# Antibody substitutions against an F5/8 type C domain

The target was an F5/8 type C domain-containing protein from Panheteroptera, possibly a single domain of it. The binder was an antibody Fv. All structures and effects on binding were computed by a structure prediction model, and none was measured.

Target: MDLINNISVSSVLNRDSKTFGKKNIIDGSSDTCWHSAEGTPQWVKFSFKEDVTIKGFEIQFQGGFAGKQCTFKNHTAHNEEEQFYSEDINGVQKFLLTKPMAGNIFSFHFETSTDFFGRIVIYGVKFLFDDS

Starting design: VH: EVQLQESGPSLVKPSQTLSLTCSVTGDTRSSGYLSWIRKFPGNKLEYMGYILLRGVTEYHPSLKSRISITRDTSKNQHYLQLSSVTTEDTATYYCANQSRNYWGEGTLVTVSA VL: DIVLTQSPATLSVTPGDSVSLSCRASQSVGNRLHWYQQKSHESPRLLIKYPSERLSGIPSRFSGSGSGTDFTLSINSVETEDFGMYFCQQTEGDQYTFGGGTKLEIK

Backbone model:
């Protein structure tokens, strides 16, 4: 939370940012969520106040609205990215990058969803930092 | 294999609350998510709303004042309550997981004096 | 409210005939229009998401087309298992409205 400057998302269901908006991804509550509109791809972009080194992340989806073919991208110089595949479950899922990524602008891209209509529901995202 | 089964009274009097249960078996991955759809006489379908695992709901705007969808994740059951019913609420009620195209068999509820 | 009008209300055909079912929206829904089937003694099921994307396992004799306000579901060479109700649904607005349905029945 303290390290994140801004979040943007591809869409919000019914444009209801109060109920389903981007702030729910990092508000520390597992009872609130970001709910995308229909269609693929869906994405979430994070900007950090300063450069960080990310070694992994945790995501909690709603089962039935989980990412399937997903990509984590570093938009800072050199445009690093790594594909990951999430399970269609309600539980928190942890992903470790094959190598840490340094930068200050990153995004998740959900190329496909377990929802037939392409929707994504995320209760929370937590980054795992490499502070060494 | 996922199975959905609706249950509850088949006859409800006007002004009362219609209450239905959906029991879910075989779905260990998306439990807590469920939608309700109803089919009126004359074959018109109406989406009613859904609930997510953490209790977040989305309701059809015309039903918002009368509908409550809840769940008990420990029992794998979901509940529909529709208050102040009239004869126009007579319909076959389905529970469904629309994201994976699973549907219950439906249960007819008649609202009659 | 977005109203979906399906026509005809009933379509009586012989197996082997080819048919087209119409769905018209009261205002544009873009491409957020889907088709469901409900066979006799079965629950509804999604056949085609968006105007033309068949779900896995749906026979190629089913096809969809259209955008905006006018949409068509086509069945090339109807088979006996195809008889039943067909519904369109829009998901552009927050009501997720269904059409009134077309009954496909044997002549």
């Amino acid at each position: 939370m303290d390290l994140i400057n801004n979040i943007s998302v591809s869409s919000v269901l019914n444009r209801d940012s109060k109920t389903f908006g981007k702030k729910n991804i990092i508000d520390g509550s597992s009872d609130t969520c970001w709910h995308s509109a229909e269609g693929t791809p869906q994405w979430v972009k994070f900007s950090f106040k300063e450069d960080v080194t990310i070694k992994g992340f945790e995501i909690q989806f709603q089962g039935g609205f989980a990412g399937k073919q997903c990509t984590f991208k570093n938009h800072t110089a050199h445009n690093e990215e790594e594909q990951f595949y999430s399970e269609d479950i309600n539980g928190v899922q942890k992903f470790l990058l094959t190598k840490p990524m340094a930068g200050n602008i990153f995004s998740f891209h959900f190329e496909t969803s377990t929802d037939f209509f392409g929707r994504i529901v995320i209760y929370g995202v937590k980054f795992l930092f490499d502070d060494s | 294999e996922v199975q959905l089964q609706e249950s509850g009274p088949s006859l409800v009097k006007p002004s009362q609350t219609l209450s239905l249960t959906c029991s879910v078996t075989g779905d260990t991955r998306s439990s807590g998510y469920l939608s309700w759809i109803r089919k009126f006489p004359g074959n018109k379908l109406e989406y009613m709303g859904y609930i997510l695992l953490r209790g977040v709901t989305e309701y059809h705007p015309s039903l918002k004042s009368r509908i409550s969808i809840t769940r008990d994740t420990s029992k794998n059951q979901h509940y529909l309550q529709l208050s102040s019913v009239t004869t126009e609420d007579t319909a076959t009620y389905y529970c469904a997981n629309q994201s994976r195209n699973y549907w219950g068999e439906g249960t007819l509820v008649t609202v009659s004096a | 409210d977005i109203v979906l009008t399906q026509s005809p209300a009933t379509l009586s055909v012989t197996p082997g005939d080819s048919v087209s079912l119409s769905c018209r929206a009261s205002q544009s829904v873009g491409n957020r229009l889907h088709w469901y089937q409900q066979k006799s003694h079965e629950s509804p099921r999604l056949l085609i998401k968006y105007p033309s994307e068949r779900l896995s396992g749906i026979p190629s004799r089913f096809s969809g087309s259209g955008s905006g306000t006018d949409f068509t579901l086509s069945i090339n060479s109807v088979e006996t298992e195809d008889f039943g109700m067909y519904f369109c649904q829009q998901t552009e607005g927050d009501q997720y409205t269904f059409g009134g349905g077309t009954k496909l029945e044997i002549k």

Numbering is sequential along each chain. The site consisted mostly of loops. The heavy chain met target Q62 to F65 and D88 to N90, the light chain met target E38, and both touched target F116. Each design was compared with its parent, the best design up to that point.

## Heavy-chain R29→K and V56→T

With R29→K and V56→T, the modelled complex seemed about as tightly bound. K29 only grazed target D88, whereas arginine had rested on target I89. T56, similar in shape to valine, still lay against target F20. Neither substitution was kept.

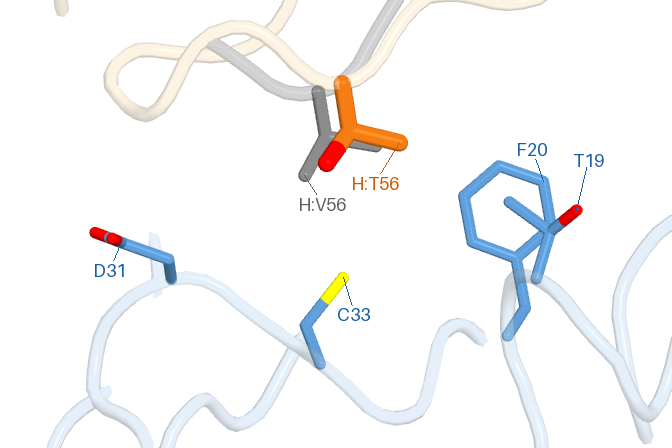
Heavy-chain V56→T near target T19, F20, D31 and C33, with the old side chain gray, the new one orange and the target blue. Each close-up shows one of several predicted models, with close polar atoms joined by dashes; only those that persist from model to model count as bonds in the text.

## Heavy-chain S31→T, light-chain R32→D and Y96→L

On combining S31→T, R32→D and Y96→L, predicted binding went down, and the pose was uncertain. Light-chain R32 had formed a salt bridge with target E38, so aspartate may have replaced attraction with repulsion. Heavy-chain S31 (hydrogen-bonded to target N90) and the peripheral light-chain Y96 changed too, leaving the cause open. The parent stayed.

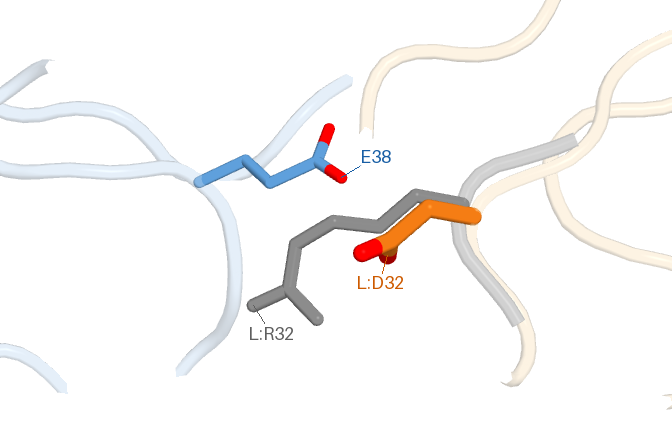
Light-chain R32→D beside target E38, overlaid on the parent's pose.

## Heavy-chain S31→N and L52→M

The S31→N and L52→M design was predicted to be equivalent to the parent. N31 preserved the backbone hydrogen bond to target N90, and the longer M52 reached beyond target Q62 to C33, H35 and V121. Lost hydrogen bonds to target H35 and N14 may have offset that packing. The pair was not retained.

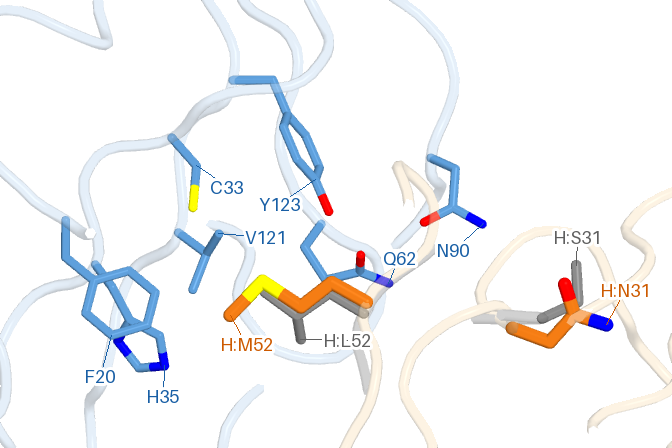
Heavy-chain L52→M and S31→N with target C33, H35, Q62, N90 and V121.

## Heavy-chain L52→H and R54→Y

For L52→H with R54→Y, predicted binding fell steeply, and the pair was dropped. In CDR-H2, L52 had lain against target Q62, and R54 against target S30, D31 and Y123. Rigid rings may have fitted poorly there, but the model found no reliable pose to show this.

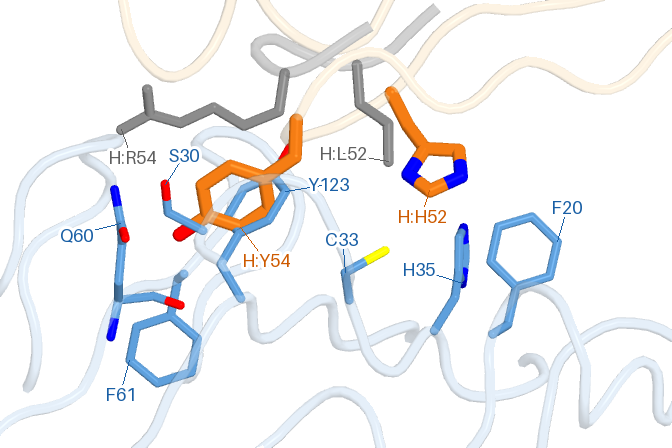
Heavy-chain L52→H and R54→Y near target F20, S30, H35 and Y123, overlaid on the parent's pose.

## Light-chain T91→R

Per the model, T91→R probably boosted affinity. Threonine in CDR-L3 had hydrogen-bonded to target E38. Arginine formed a salt bridge with it and also packed against target F117, gains that apparently outweighed the nearby positive charge of target R119. This design became the parent.

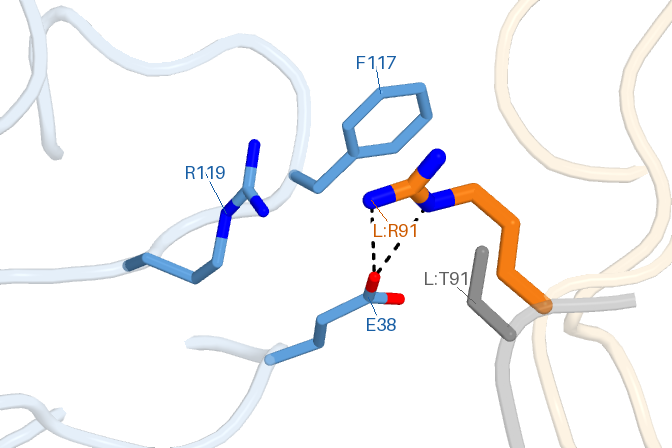
Light-chain T91→R with target E38, F117 and R119.

## Heavy-chain Y33→R and L52→N

In the Y33→R and L52→N variant, the predicted interaction was greatly weakened, with no dependable pose. Y33 had packed against target F65, and L52 against target Q62, F65 and V121. Charged and polar replacements plausibly suited this largely hydrophobic patch poorly. Both were discarded.

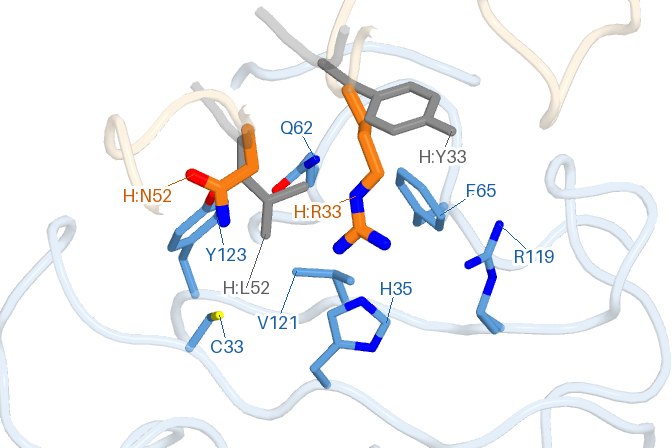
Heavy-chain Y33→R and L52→N near target Q62, F65, R119 and V121.

## Heavy-chain S30→A and S99→F, light-chain R91→L

With S30→A, S99→F and R91→L, the modelled complex seemed far more loosely bound and could not be placed reliably. Leucine could not keep the salt bridge to target E38, and phenylalanine may have crowded target G64 and D115, where serine had fitted. S30 had touched target G63. The effects could not be separated, and the parent stood.

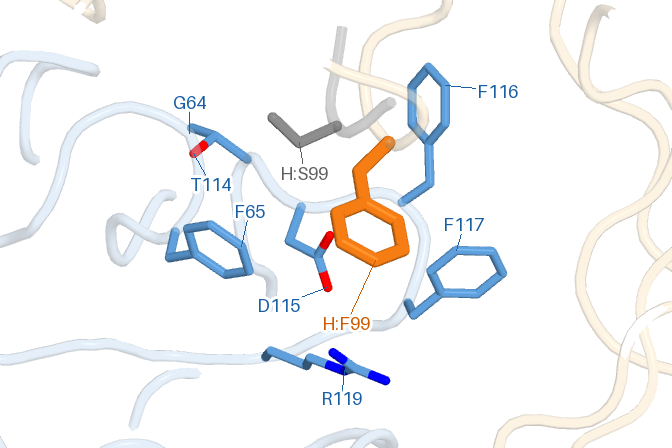
Heavy-chain S99→F among target G64, F65, D115 and F116.

## Heavy-chain R29→T

After R29→T, predicted binding stayed put. Arginine in CDR-H1 had packed on target I89 and made backbone hydrogen bonds with target N90, while threonine merely brushed that region. Those contacts therefore seemed dispensable. The parent was unchanged.

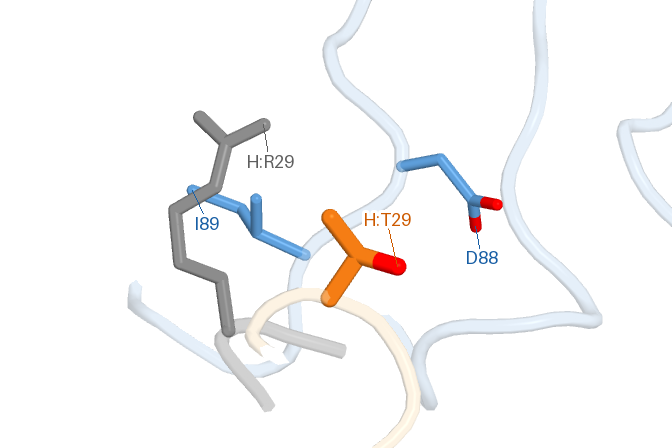
Heavy-chain R29→T near target D88 and I89.

## Heavy-chain L52→I

Against the parent, L52→I was predicted to be worse and was set aside. Leucine had packed against target Q62, F65 and V121, but isoleucine held no stable contact. Its branch lies closer to the backbone, suggesting that shape mattered in this pose as well as hydrophobicity.

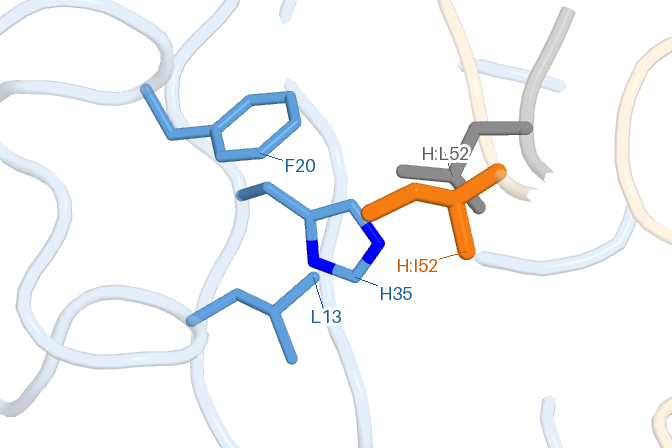
Heavy-chain L52→I near target L13, F20 and H35, with the parent overlaid on the new pose.

## Heavy-chain R100→I

For R100→I, predicted binding moved sharply downward. Arginine in CDR-H3 had formed a salt bridge with target D88 and hydrogen-bonded to its backbone. Isoleucine could do neither, and heavy-chain contacts with target G63, N90 and H35 also disappeared. The charge pair probably anchored the interface, and R100 stayed.

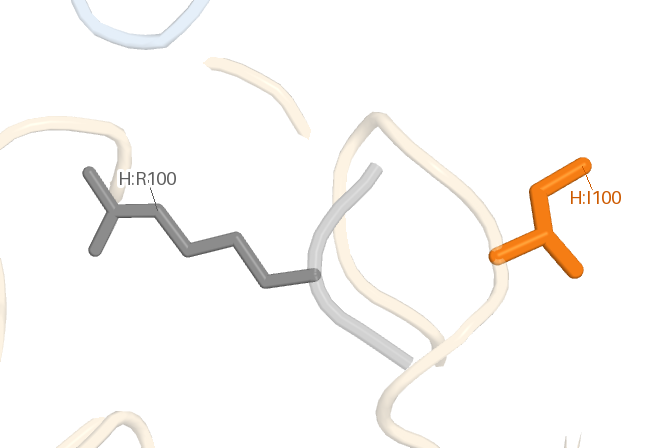
Heavy-chain R100→I, with the parent overlaid on the new pose and no target residue near enough to draw.

## Heavy-chain S30→Q

According to the model, S30→Q probably left affinity about the same. Glutamine kept serine's contact with target G63 and added hydrogen bonds to target D88. Such bonds often only replace bonds to water, which may explain the lack of gain. It was not carried forward.

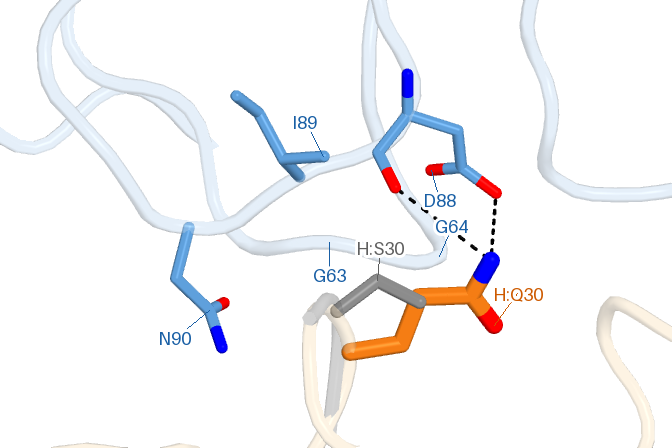
Heavy-chain S30→Q near target G63, D88 and N90.

## Heavy-chain R29→T, Q98→D and S99→G

In the variant with R29→T, Q98→D and S99→G, the predicted interaction was strengthened, and this became the parent. The pose shifted. T29 left target I89 to pack on G63 and G64, with backbone hydrogen bonds to Q62 and N90. G99 traded serine's packing on target G64 and D115 for a backbone hydrogen bond with F116, while D98, like glutamine, made only glancing contact.

Heavy-chain L52 now lay against target L13 and F20. Since R29→T alone had been neutral, the gain probably required at least one of the CDR-H3 substitutions.

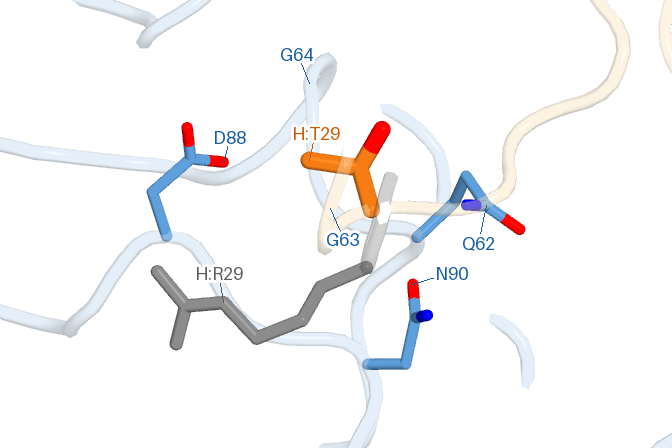
Heavy-chain R29→T with target Q62, G63, G64 and N90, the parent overlaid on the new pose.

## Heavy-chain L52→I and R54→L, light-chain R32→K

With L52→I, R54→L and R32→K, the modelled complex seemed just as tightly bound. I52 lost target L13 but kept F20, so the shifted pose may have accommodated isoleucine better. Heavy-chain position 54 stayed marginal, and light-chain K32 gave up arginine's hydrogen bond to the backbone of target E38. None was kept.

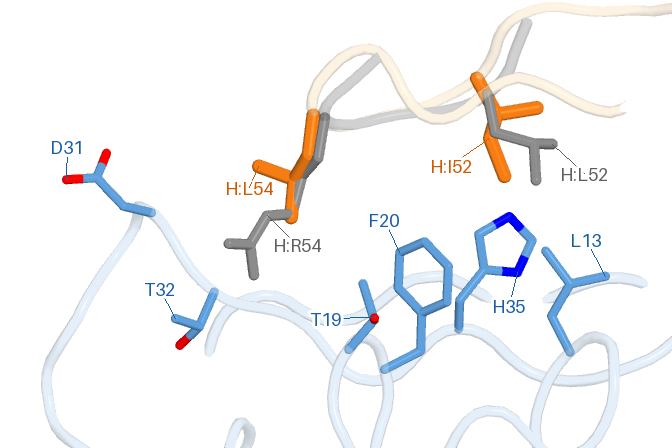
Heavy-chain L52→I and R54→L near target L13, T19, F20 and D31.

## Heavy-chain L53→V, light-chain D94→E

On combining L53→V and D94→E, predicted binding went up, and both were carried forward. Leucine had packed on target H35, Q62 and V121, whereas the smaller valine sat against Q62 and F65. Heavy-chain Y33 gained a hydrogen bond to target R119, and heavy-chain R54 reached target C33. Light-chain position 94 held no lasting contact before or after, making valine the likelier contributor, though it was not tested alone.

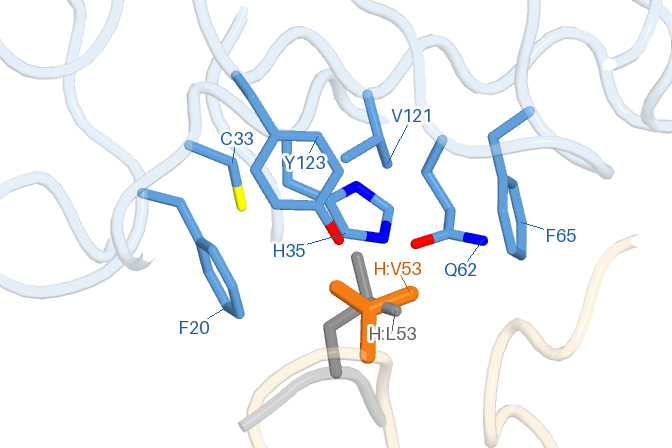
Heavy-chain L53→V among target H35, Q62, F65 and V121.

## Heavy-chain S30→L and V53→F

The S30→L and V53→F design was predicted to be much worse than the parent and was dropped. F53 kept target Q62 but lost F65, and L30 lost serine's faint touch on Q62. Heavy-chain T29 also came off target G63 and G64. Added bulk at either position may have disturbed the fit.

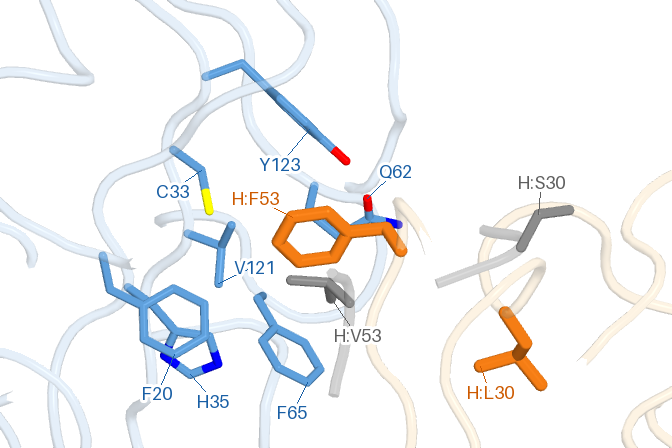
Heavy-chain V53→F and S30→L, with target H35, Q62, F65 and V121.

## Heavy-chain S31→N

For S31→N, predicted binding dropped sharply, so serine stayed. It had packed against target Q62, whereas asparagine made a backbone hydrogen bond to target N90. The pose shifted, restoring some starting contacts but pulling heavy-chain T29 off target Q62, G63 and G64. Asparagine had been tolerated earlier alongside L52→M, so its cost seemed to depend on the surrounding pose.

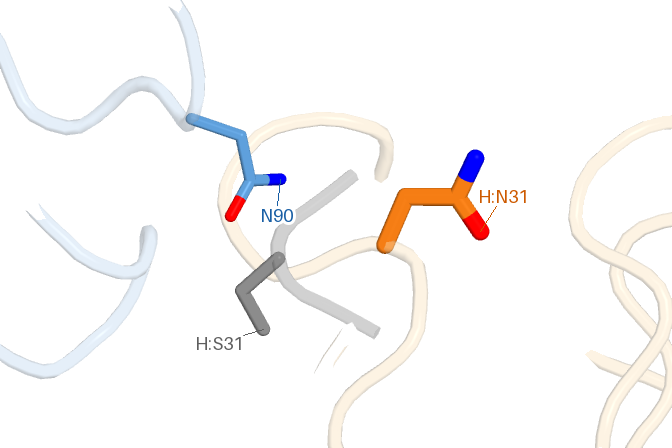
Heavy-chain S31→N beside target N90, with the parent overlaid on the new pose.

## Heavy-chain R54→W and G99→Y

Per the model, R54→W with G99→Y probably lowered affinity greatly, and neither was kept. W54 still packed on target F20 and C33 and added Y123, but lost arginine's hydrogen bonds to the backbone of target T19 and D31. Y99 kept the backbone bond with target F116 and pressed against G64, F65 and D115. Lost bonds or crowding may have outweighed the extra packing.

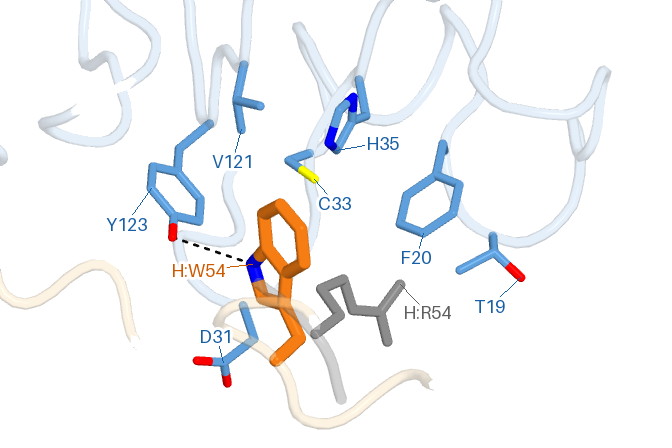
Heavy-chain R54→W near target T19, F20, D31, C33 and Y123.

## What this target wants from a binder

The best design carried heavy-chain R29→T, L53→V, Q98→D and S99→G with light-chain T91→R and D94→E. It was predicted to bind far better than the start, with a confidently modelled interface.

Final design: VH: EVQLQESGPSLVKPSQTLSLTCSVTGDTTSSGYLSWIRKFPGNKLEYMGYILVRGVTEYHPSLKSRISITRDTSKNQHYLQLSSVTTEDTATYYCANDGRNYWGEGTLVTVSA VL: DIVLTQSPATLSVTPGDSVSLSCRASQSVGNRLHWYQQKSHESPRLLIKYPSERLSGIPSRFSGSGSGTDFTLSINSVETEDFGMYFCQQREGEQYTFGGGTKLEIK

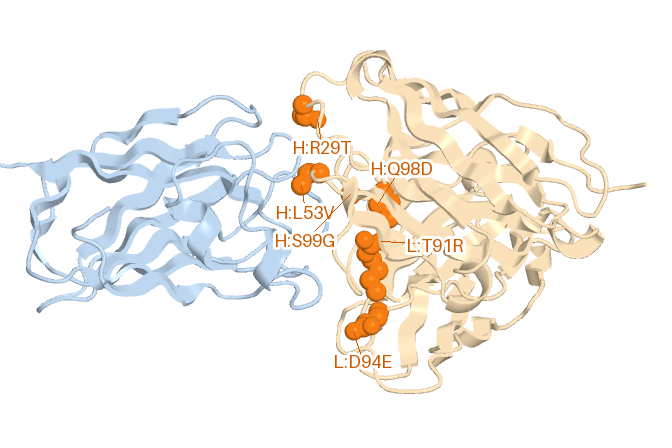
The final complex, with the target pale blue, the binder pale orange and side chains differing from the start as orange spheres.

The predictions favored arginine opposite the target's acidic residues: heavy-chain R100 at D88 and light-chain R91 at E38. Each was supported by a single substitution. Target F116 and F117 were held by heavy-chain G99 and N101 and by light-chain H34, L46, K49 and L55, although of these only position 99 was varied.

Elsewhere on the heavy chain, the model favored compact T29, S31 and V53 around target Q62 to F65, aromatic Y33 on target F65, and hydrophobic L52 on target L13 and F20. The changes to avoid were removal of either charge pair and, in the final pose, asparagine at heavy-chain 31. Designs with an acid at light-chain 32, polar residues at heavy-chain 52, or aromatic rings at heavy-chain 53, 54 or 99 also had weaker predicted binding, though those substitutions were only tried in combination.